Client: My target is a Nitrospirota protein containing a surface-adhesin protein E-like domain: MYDQGIQMTRLFLVAIVLLSSAPAYAEWVKVSDGDEVGRTVYVNPATIRRNSNLVKMWQLYDYKTVQTVGGTRFLTAEEQWEFDCAEERGRVLALKEFSGNMASGTMVYTNSEVGKWVPIMPGTTGQTVWNVACRKD

The starting nanobody is: QLQLVESGGGLVQAGGSLRLSCTASGSVYAMGWFRQGPGKEREFVASIKWSDGSAYYADSVKGRFTISRDNAKNTLYLQMNSLKSEDTAVYYCAALRRVRGLDLSAHWGKGTRVTVSS

Predicted starting complex, target first:
């Protein structure tokens, strides 16, 4: 009888901890449903770093089917972008490719060469991501 | 290397119509039209999401211009109706191509001149 009371107290504390668990704060937030290539786009607002009109943020592309680029096979691409909120343009700063979905499995490719500035084209996923980074809408 | 070939510009009277074309030599993520009028900054005209064909327009051209694509020909179109003198510009085709995530490069056509006379 006495040991059962202690066990119930321990189960209650475990239940409280589980019930009070919040989702991890560095979560991927979906901003696009799958397109014709089976790609879903996510952003991570917790990765936003601002310096004047320039904003860095990570985004993630999750694929239903294996992608092959330059002999590398992957199901996830993570990209760090820098957005110019004044001139409505962006550039890639870093890329990581993972063998599994949602950055699971292993990192199979990485590159940190800074891309050229590209315009944000209205109506593209690029605009949606730019709006999140630049706090539009 | 992605190449963009524009055509269809010319001289037209106000109220007239023109159709611009832009053919891309390779895969594109998104395409659009920009223009630069005399003494003006380059401005957005219209864009299209390549995957689903959703179109977007600058307010100044809504109802007069129609952007479209032909996936089989890898070609972007701009149908311009009810042209005004304010539409006089060099029109640039723009494309975004993803080579490998890090190199999402903007490619620009050489431009095609549209002159609208009264």
């Amino acid at each position: 009888m006495y040991d059962q009371g202690i066990q119930m107290t321990r189960l209650f504390l475990v239940a409280i901890v589980l019930l009070s668990s919040a989702p991890a704060y560095a979560e991927w937030v979906k901003v696009s449903d799958g397109d014709e290539v089976g790609r879903t786009v996510y952003v991570n607002p917790a990765t936003i770093r601002r310096n004047s009109n320039l904003v860095k943020m990570w985004q993630l592309y999750d694929y239903k089917t294996v992608q092959t680029v330059g002999g590398t096979r992957f199901l996830t691409a993570e990209e760090q972008w820098e957005f110019d909120c004044a001139e409505e343009r962006g550039r890639v700063l870093a890329l990581k490719e993972f063998s599994g979905n949602m950055a699971s499995g292993t990192m199979v490719y990485t590159n940190s060469e800074v891309g050229k500035w590209v315009p944000i084209m209205p109506g593209t996923t690029g605009q949606t991501v730019w709006n999140v980074a630049c706090r539009k809408d | 290397q992605l190449q963009l070939v524009e055509s269809g510009g010319g001289l037209v009277q106000a109220g007239g119509s023109l159709r611009l074309s832009c053919t891309a030599s390779g895969s594109v993520y998104a395409m659009g039209w920009f223009r630069q009028g005399p003494g003006k900054e380059r401005e957005f005209v219209a864009s299209i999401k390549w995957s689903d064909g959703s179109a977007y327009y600058a307010d100044s051209v809504k109802g007069r211009f129609t952007i479209s694509r032909d996936n089989a020909k890898n070609t972007l179109y701009l149908q311009m109706n009810s042209l005004k003198s304010e539409d006089t510009a060099v029109y640039y085709c723009a494309a975004l191509r993803r080579v490998r995530g890090l190199d999402l490069s903007a490619h620009w056509g050489k431009g095609t001149r549209v002159t609208v006379s009264s």

How does it sit on the target?

Consultant: Every structure and outcome here is a prediction, and none is a measurement. Numbering runs sequentially along each chain, without an antibody scheme.

The binder's Phe44, Ser47, Tyr56, Leu96 and Ala106 gather around a largely nonpolar target loop, Val118 to Gly123. Its own long loop reaches across the target's strands, where binder Arg98 and Arg100 form salt bridges with target Glu79 and Glu97, respectively.

Client: Binder Ser47 rests against target Met121 and hydrogen-bonds to the Pro122 backbone, while binder Leu104 touches target Trp81 and Val118. Would the S47P/L104F variant lose grip?

Consultant: Yes, its predicted grip loosens sharply, and no reliable pose emerges. Proline lacks serine's hydroxyl, and phenylalanine may crowd its neighbours, but this pair doesn't separate the effects.

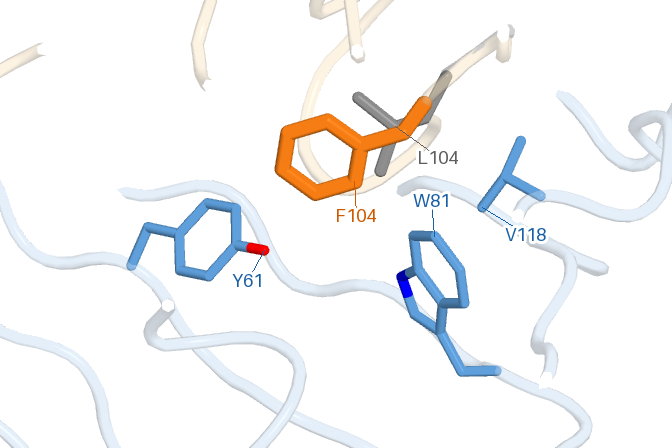
L104F laid onto the earlier pose near target Tyr61, Trp81 and Val118, with the old side chain gray, the new one orange and target residues blue. The close-ups each come from a single predicted structure, whose polar contacts are dashed; some don't hold up in repeat predictions, and the text doesn't count them.

Client: Binder Lys49 grazes target Gly123, and binder Tyr56 lies against target Pro122 and Gly123. Is binding enhanced by K49H/Y56N?

Consultant: No, it is predicted to be diminished, and the binder's placement becomes uncertain. Polar asparagine may cover that loop poorly, though the histidine could also be responsible.

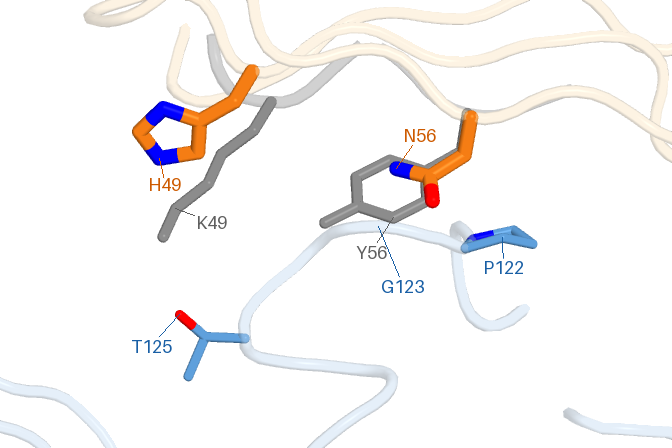
K49H/Y56N beside target Pro122, Gly123 and Thr125.

Client: Suppose S47D alone were introduced, replacing the serine bonded to target Pro122. What would happen to binding?

Consultant: It is expected to weaken greatly, with no dependable pose. Aspartate probably brings an unpaired charge into a snug site, and it cannot donate a hydrogen bond as serine can.

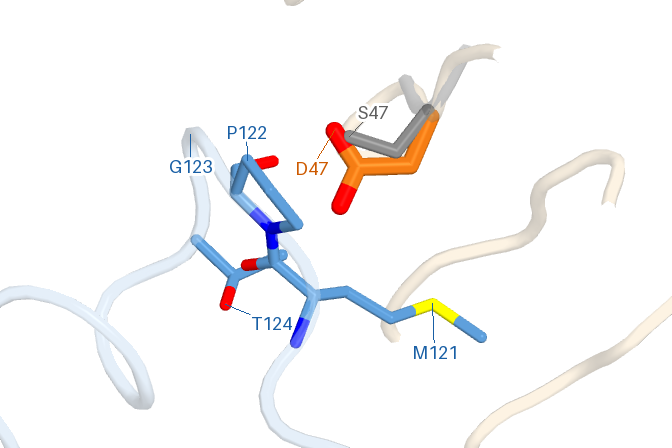
S47D laid onto the earlier pose, with target Met121, Pro122, Gly123 and Thr124.

Client: Binder Ala95 has no lasting target contact. Following A95F, how does the binder compare with the incumbent, still our starting design?

Consultant: It is predicted to bind comparably. Phenylalanine finds no steady partner either, so its bulk seems to add nothing, and alanine stays.

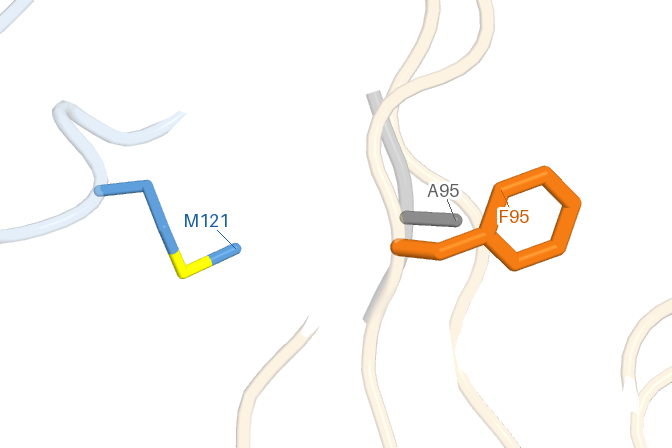
A95F with target Met121.

Client: Binder Asp103 makes no consistent contact, and binder Ala106 touches target Val118. If D103M/A106L were made, would it lose grip?

Consultant: Yes, the modelled grip loosens severely, leaving no trustworthy pose. Leucine may be too large beside target Val118, or losing the aspartate may alter the binder's loop.

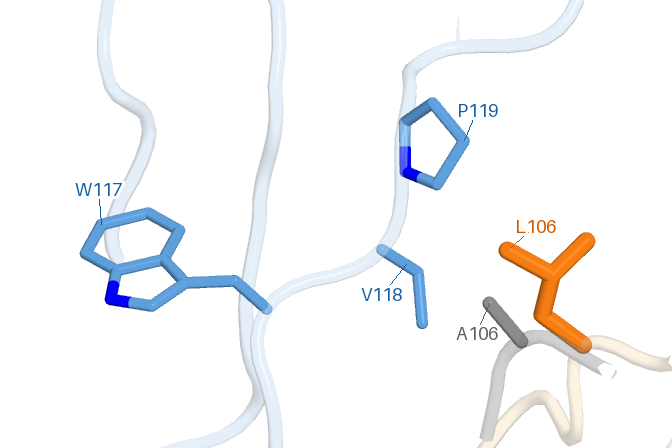
A106L near target Trp117, Val118 and Pro119.

Client: Binder Ala55 sits away from the interface. Does A55T enhance binding?

Consultant: No, predicted binding is essentially unaltered. Threonine also stays clear of the target, which probably explains it, and the mutation isn't kept.

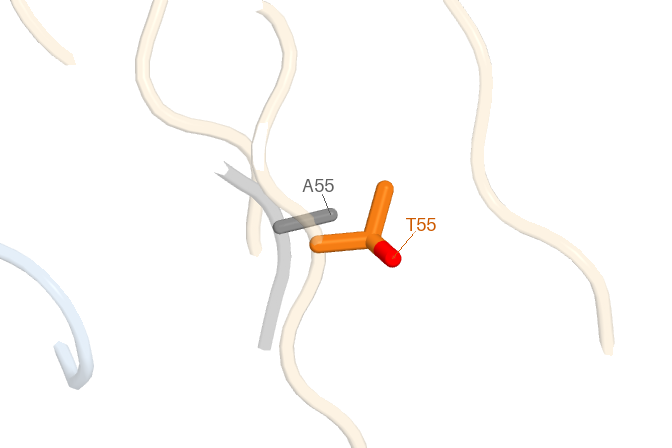
A55T, with no target residue near enough to draw.

Client: Besides pairing with target Glu97, binder Arg100 hydrogen-bonds to the target's Thr72 and Val69 backbone and lies along its Val69, Leu95 and Tyr109. What would R100S do?

Consultant: Binding would probably weaken, according to the prediction, and the pose is unresolved. Arginine offers a long stem for packing and a charged tip, and serine can likely replace neither.

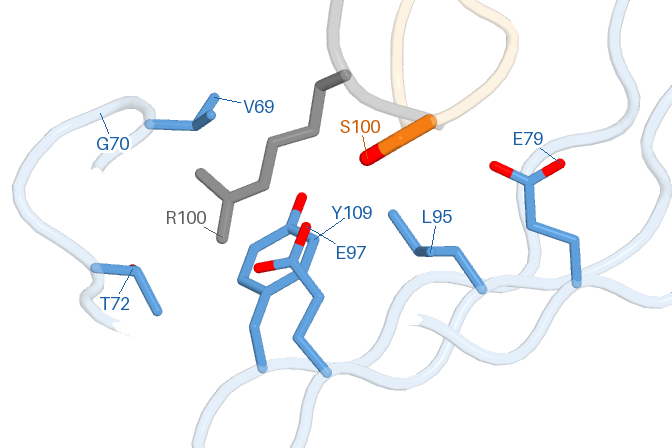
R100S laid onto the earlier pose, among target residues including Val69, Thr72, Glu97 and Tyr109.

Client: Binder Ala94 only brushes target Met121. Following A94L, how does the binder compare with the incumbent?

Consultant: It is predicted to bind better. Leu94 reaches both Pro119 and Met121 on the target, apparently filling a nonpolar gap that alanine leaves open. This variant becomes the incumbent.

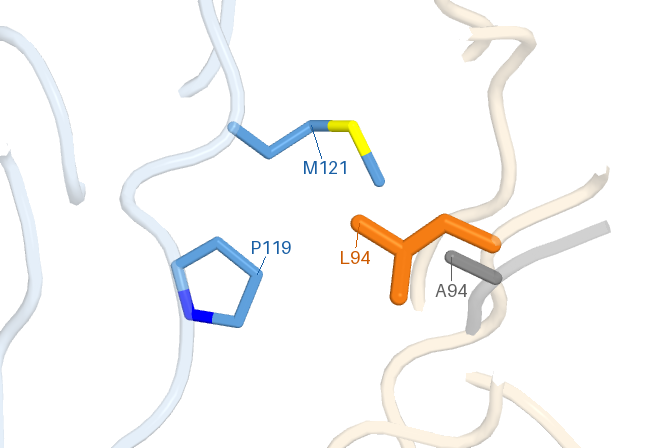
A94L beside target Pro119 and Met121.

Client: Binder Leu102 contacts the target's Val92, Ala94, Leu95 and Asn111, and binder Ser105 skims target Val118. Would L102F/S105Y lose grip?

Consultant: No, its computed grip stays about the same. Phe102 retains target Val92 and Leu95, while Tyr105 has no stable contact. One greasy residue seems to substitute for another, and neither mutation is retained.

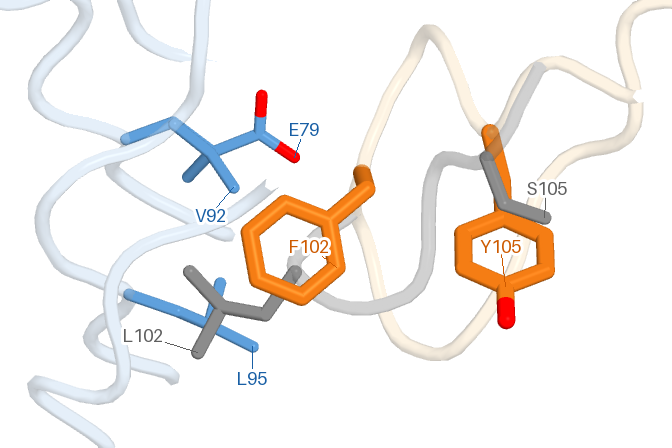
L102F/S105Y near target Glu79, Val92 and Leu95, with the old binder laid onto the new pose.

Client: Is binding enhanced by L102Y, replacing that same leucine beside target Val92?

Consultant: No, it is essentially unaltered in the prediction. Tyr102 occupies a different site, against target Arg39, Tyr61, Tyr63 and Glu79. It hydrogen-bonds to Tyr63 and, through its backbone, to Glu79. These gains may only offset the lost leucine packing, and the incumbent stands.

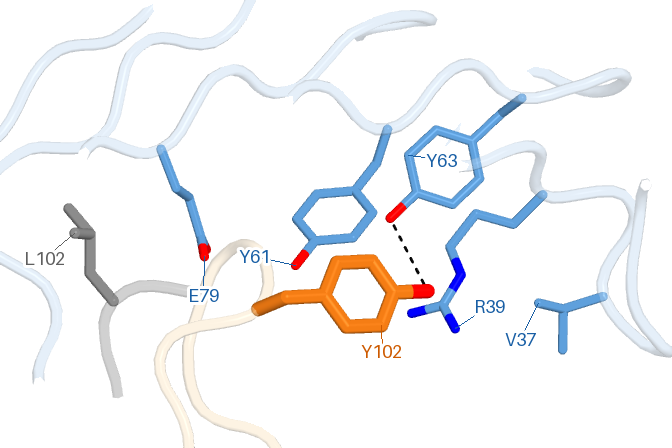
L102Y with target Val37, Arg39, Tyr61, Tyr63 and Glu79, the old binder laid onto the new pose.

Client: Binder Lys49 now has no steady contact, and binder Tyr56 still covers target Pro122 and Gly123. Suppose K49L/Y56T were introduced. What would happen?

Consultant: Binding is expected to improve. Leu49 settles against target Thr124, while Thr56 keeps tyrosine's partners, so the ring appears dispensable. The added packing is a plausible cause, although neither mutation is isolated. Both join A94L in the incumbent.

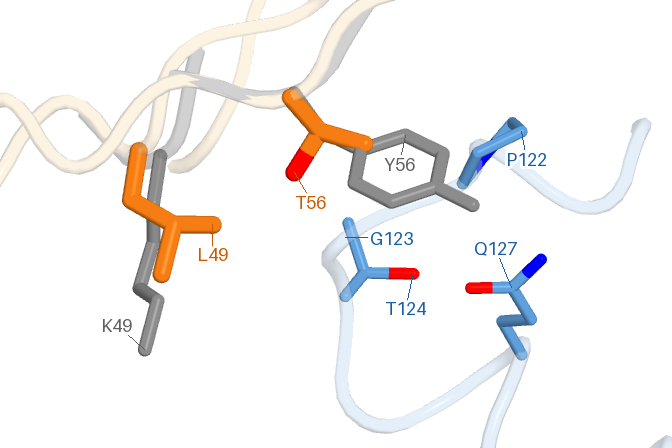
K49L/Y56T near target Pro122, Gly123, Thr124 and Gln127.

Client: T56V replaces that threonine over target Pro122 and Gly123. How does this variant compare with the incumbent?

Consultant: Its modelled binding is comparable. Valine touches the same pair, and binder Tyr29 picks up target Thr124. Valine resembles threonine in shape, suggesting the hydroxyl matters little here. Thr56 stays.

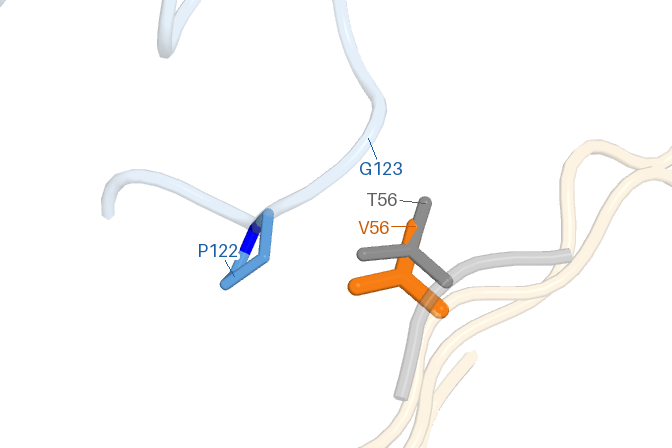
T56V beside target Pro122 and Gly123.

Client: Binder Leu102 now lies against the target's Val92, Ala94, Asn111 and Glu113. If L102S were made, would it lose grip?

Consultant: No, its predicted grip tightens greatly. Ser102 hydrogen-bonds to target Gln59, Glu79 and Trp81, touches Tyr61, and bonds to Glu79 through its own backbone too. Serine probably fits this polar pocket more closely than bulky tyrosine can.

Other contacts shift as well. Binder Asp103 meets target Val92 and binder Tyr29 meets target Thr124, while binder Arg100 loses its bond to target Thr72 and binder Ala106 leaves target Val118. L102S is carried forward.

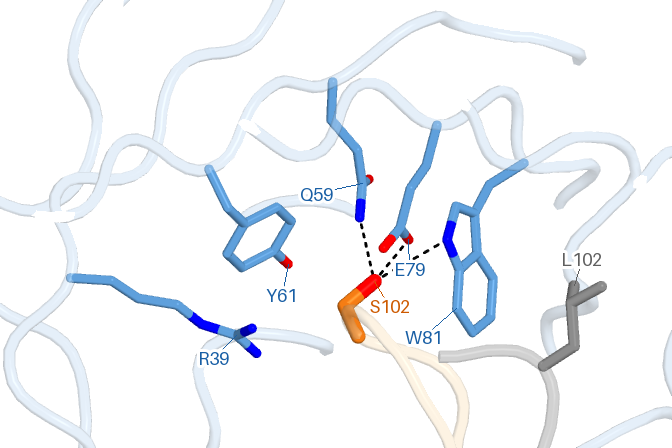
L102S with target Arg39, Gln59, Tyr61, Glu79 and Trp81, the old binder laid onto the new pose.

Client: Binder Leu49 touches target Glu36 and Thr124, and binder Leu94 touches target Pro119 and Met121. Is binding enhanced by L49R/L94A?

Consultant: No, it is predicted to be greatly diminished. Arg49 merely grazes target Asp35 and Gly123, forming no salt bridge, and binder Ala94 hardly reaches target Met121. Binder Leu96 and Ala106 gain target Pro119 and Val118, respectively, without making up the loss. Undoing A94L probably costs something, and arginine may add to it. Both leucines stay.

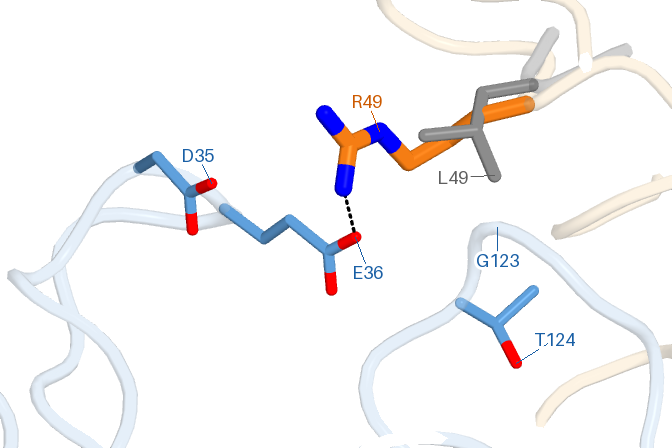
L49R near target Asp35, Glu36, Gly123 and Thr124.

Client: Binder Gly32 makes only glancing contact with target Met121. What would happen to binding with G32Y?

Consultant: It is expected to weaken substantially. Tyr32 does reach target Pro119 and Met121, but binder Tyr29 loses target Glu36 and Thr124, and binder Ser47 loses its bond to target Pro122. The ring may act as a wedge where binder Leu94 already covers the target.

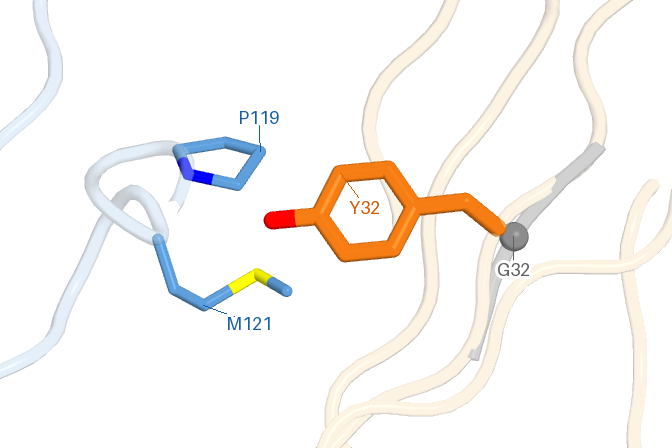
G32Y beside target Pro119 and Met121, with the old binder laid onto the new pose.

Client: Which design comes out best overall?

Consultant: The K49L/Y56T/A94L/L102S variant, which has a confidently modelled interface and is predicted to bind far better than the start: QLQLVESGGGLVQAGGSLRLSCTASGSVYAMGWFRQGPGKEREFVASILWSDGSATYADSVKGRFTISRDNAKNTLYLQMNSLKSEDTAVYYCLALRRVRGSDLSAHWGKGTRVTVSS

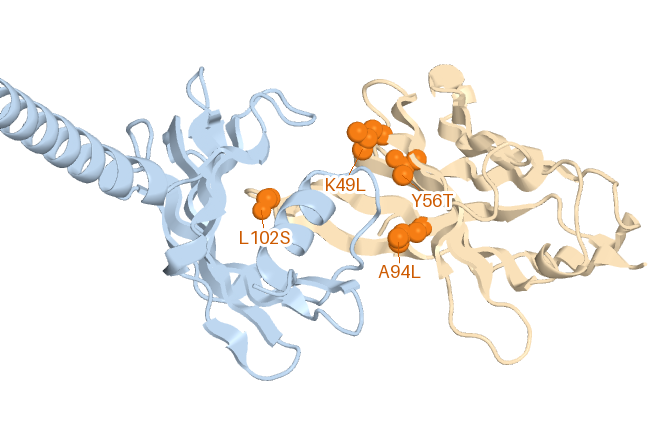
The whole final complex, with the target pale blue, the binder pale orange and side chains that differ from the start as orange spheres.

Client: So what does this target want from a binder?

Consultant: Along the target loop from Val118 to Thr124, the predictions favor fitted, mostly nonpolar packing: leucine at binder positions 94 and 49, with threonine or valine at 56. They favor keeping binder Gly32 small and Ser47 available for its hydrogen bond. Binder Phe44, Leu96, Leu104 and Trp108 also line this loop, though their individual contributions are untested.

Across the strands, they favor a small hydrogen-bonding serine at binder position 102, facing target Gln59, Glu79 and Trp81, and a long, positive arginine at 100 for target Glu97. Binder Tyr29 and Arg98 add polar contacts with target Glu36.

They disfavor aspartate at binder position 47, tyrosine at 32 and serine at 100, along with the pairs S47P/L104F, K49H/Y56N, D103M/A106L and L49R/L94A. Enlarging residues that don't reach the target, as at 55 and 95, brings no predicted gain.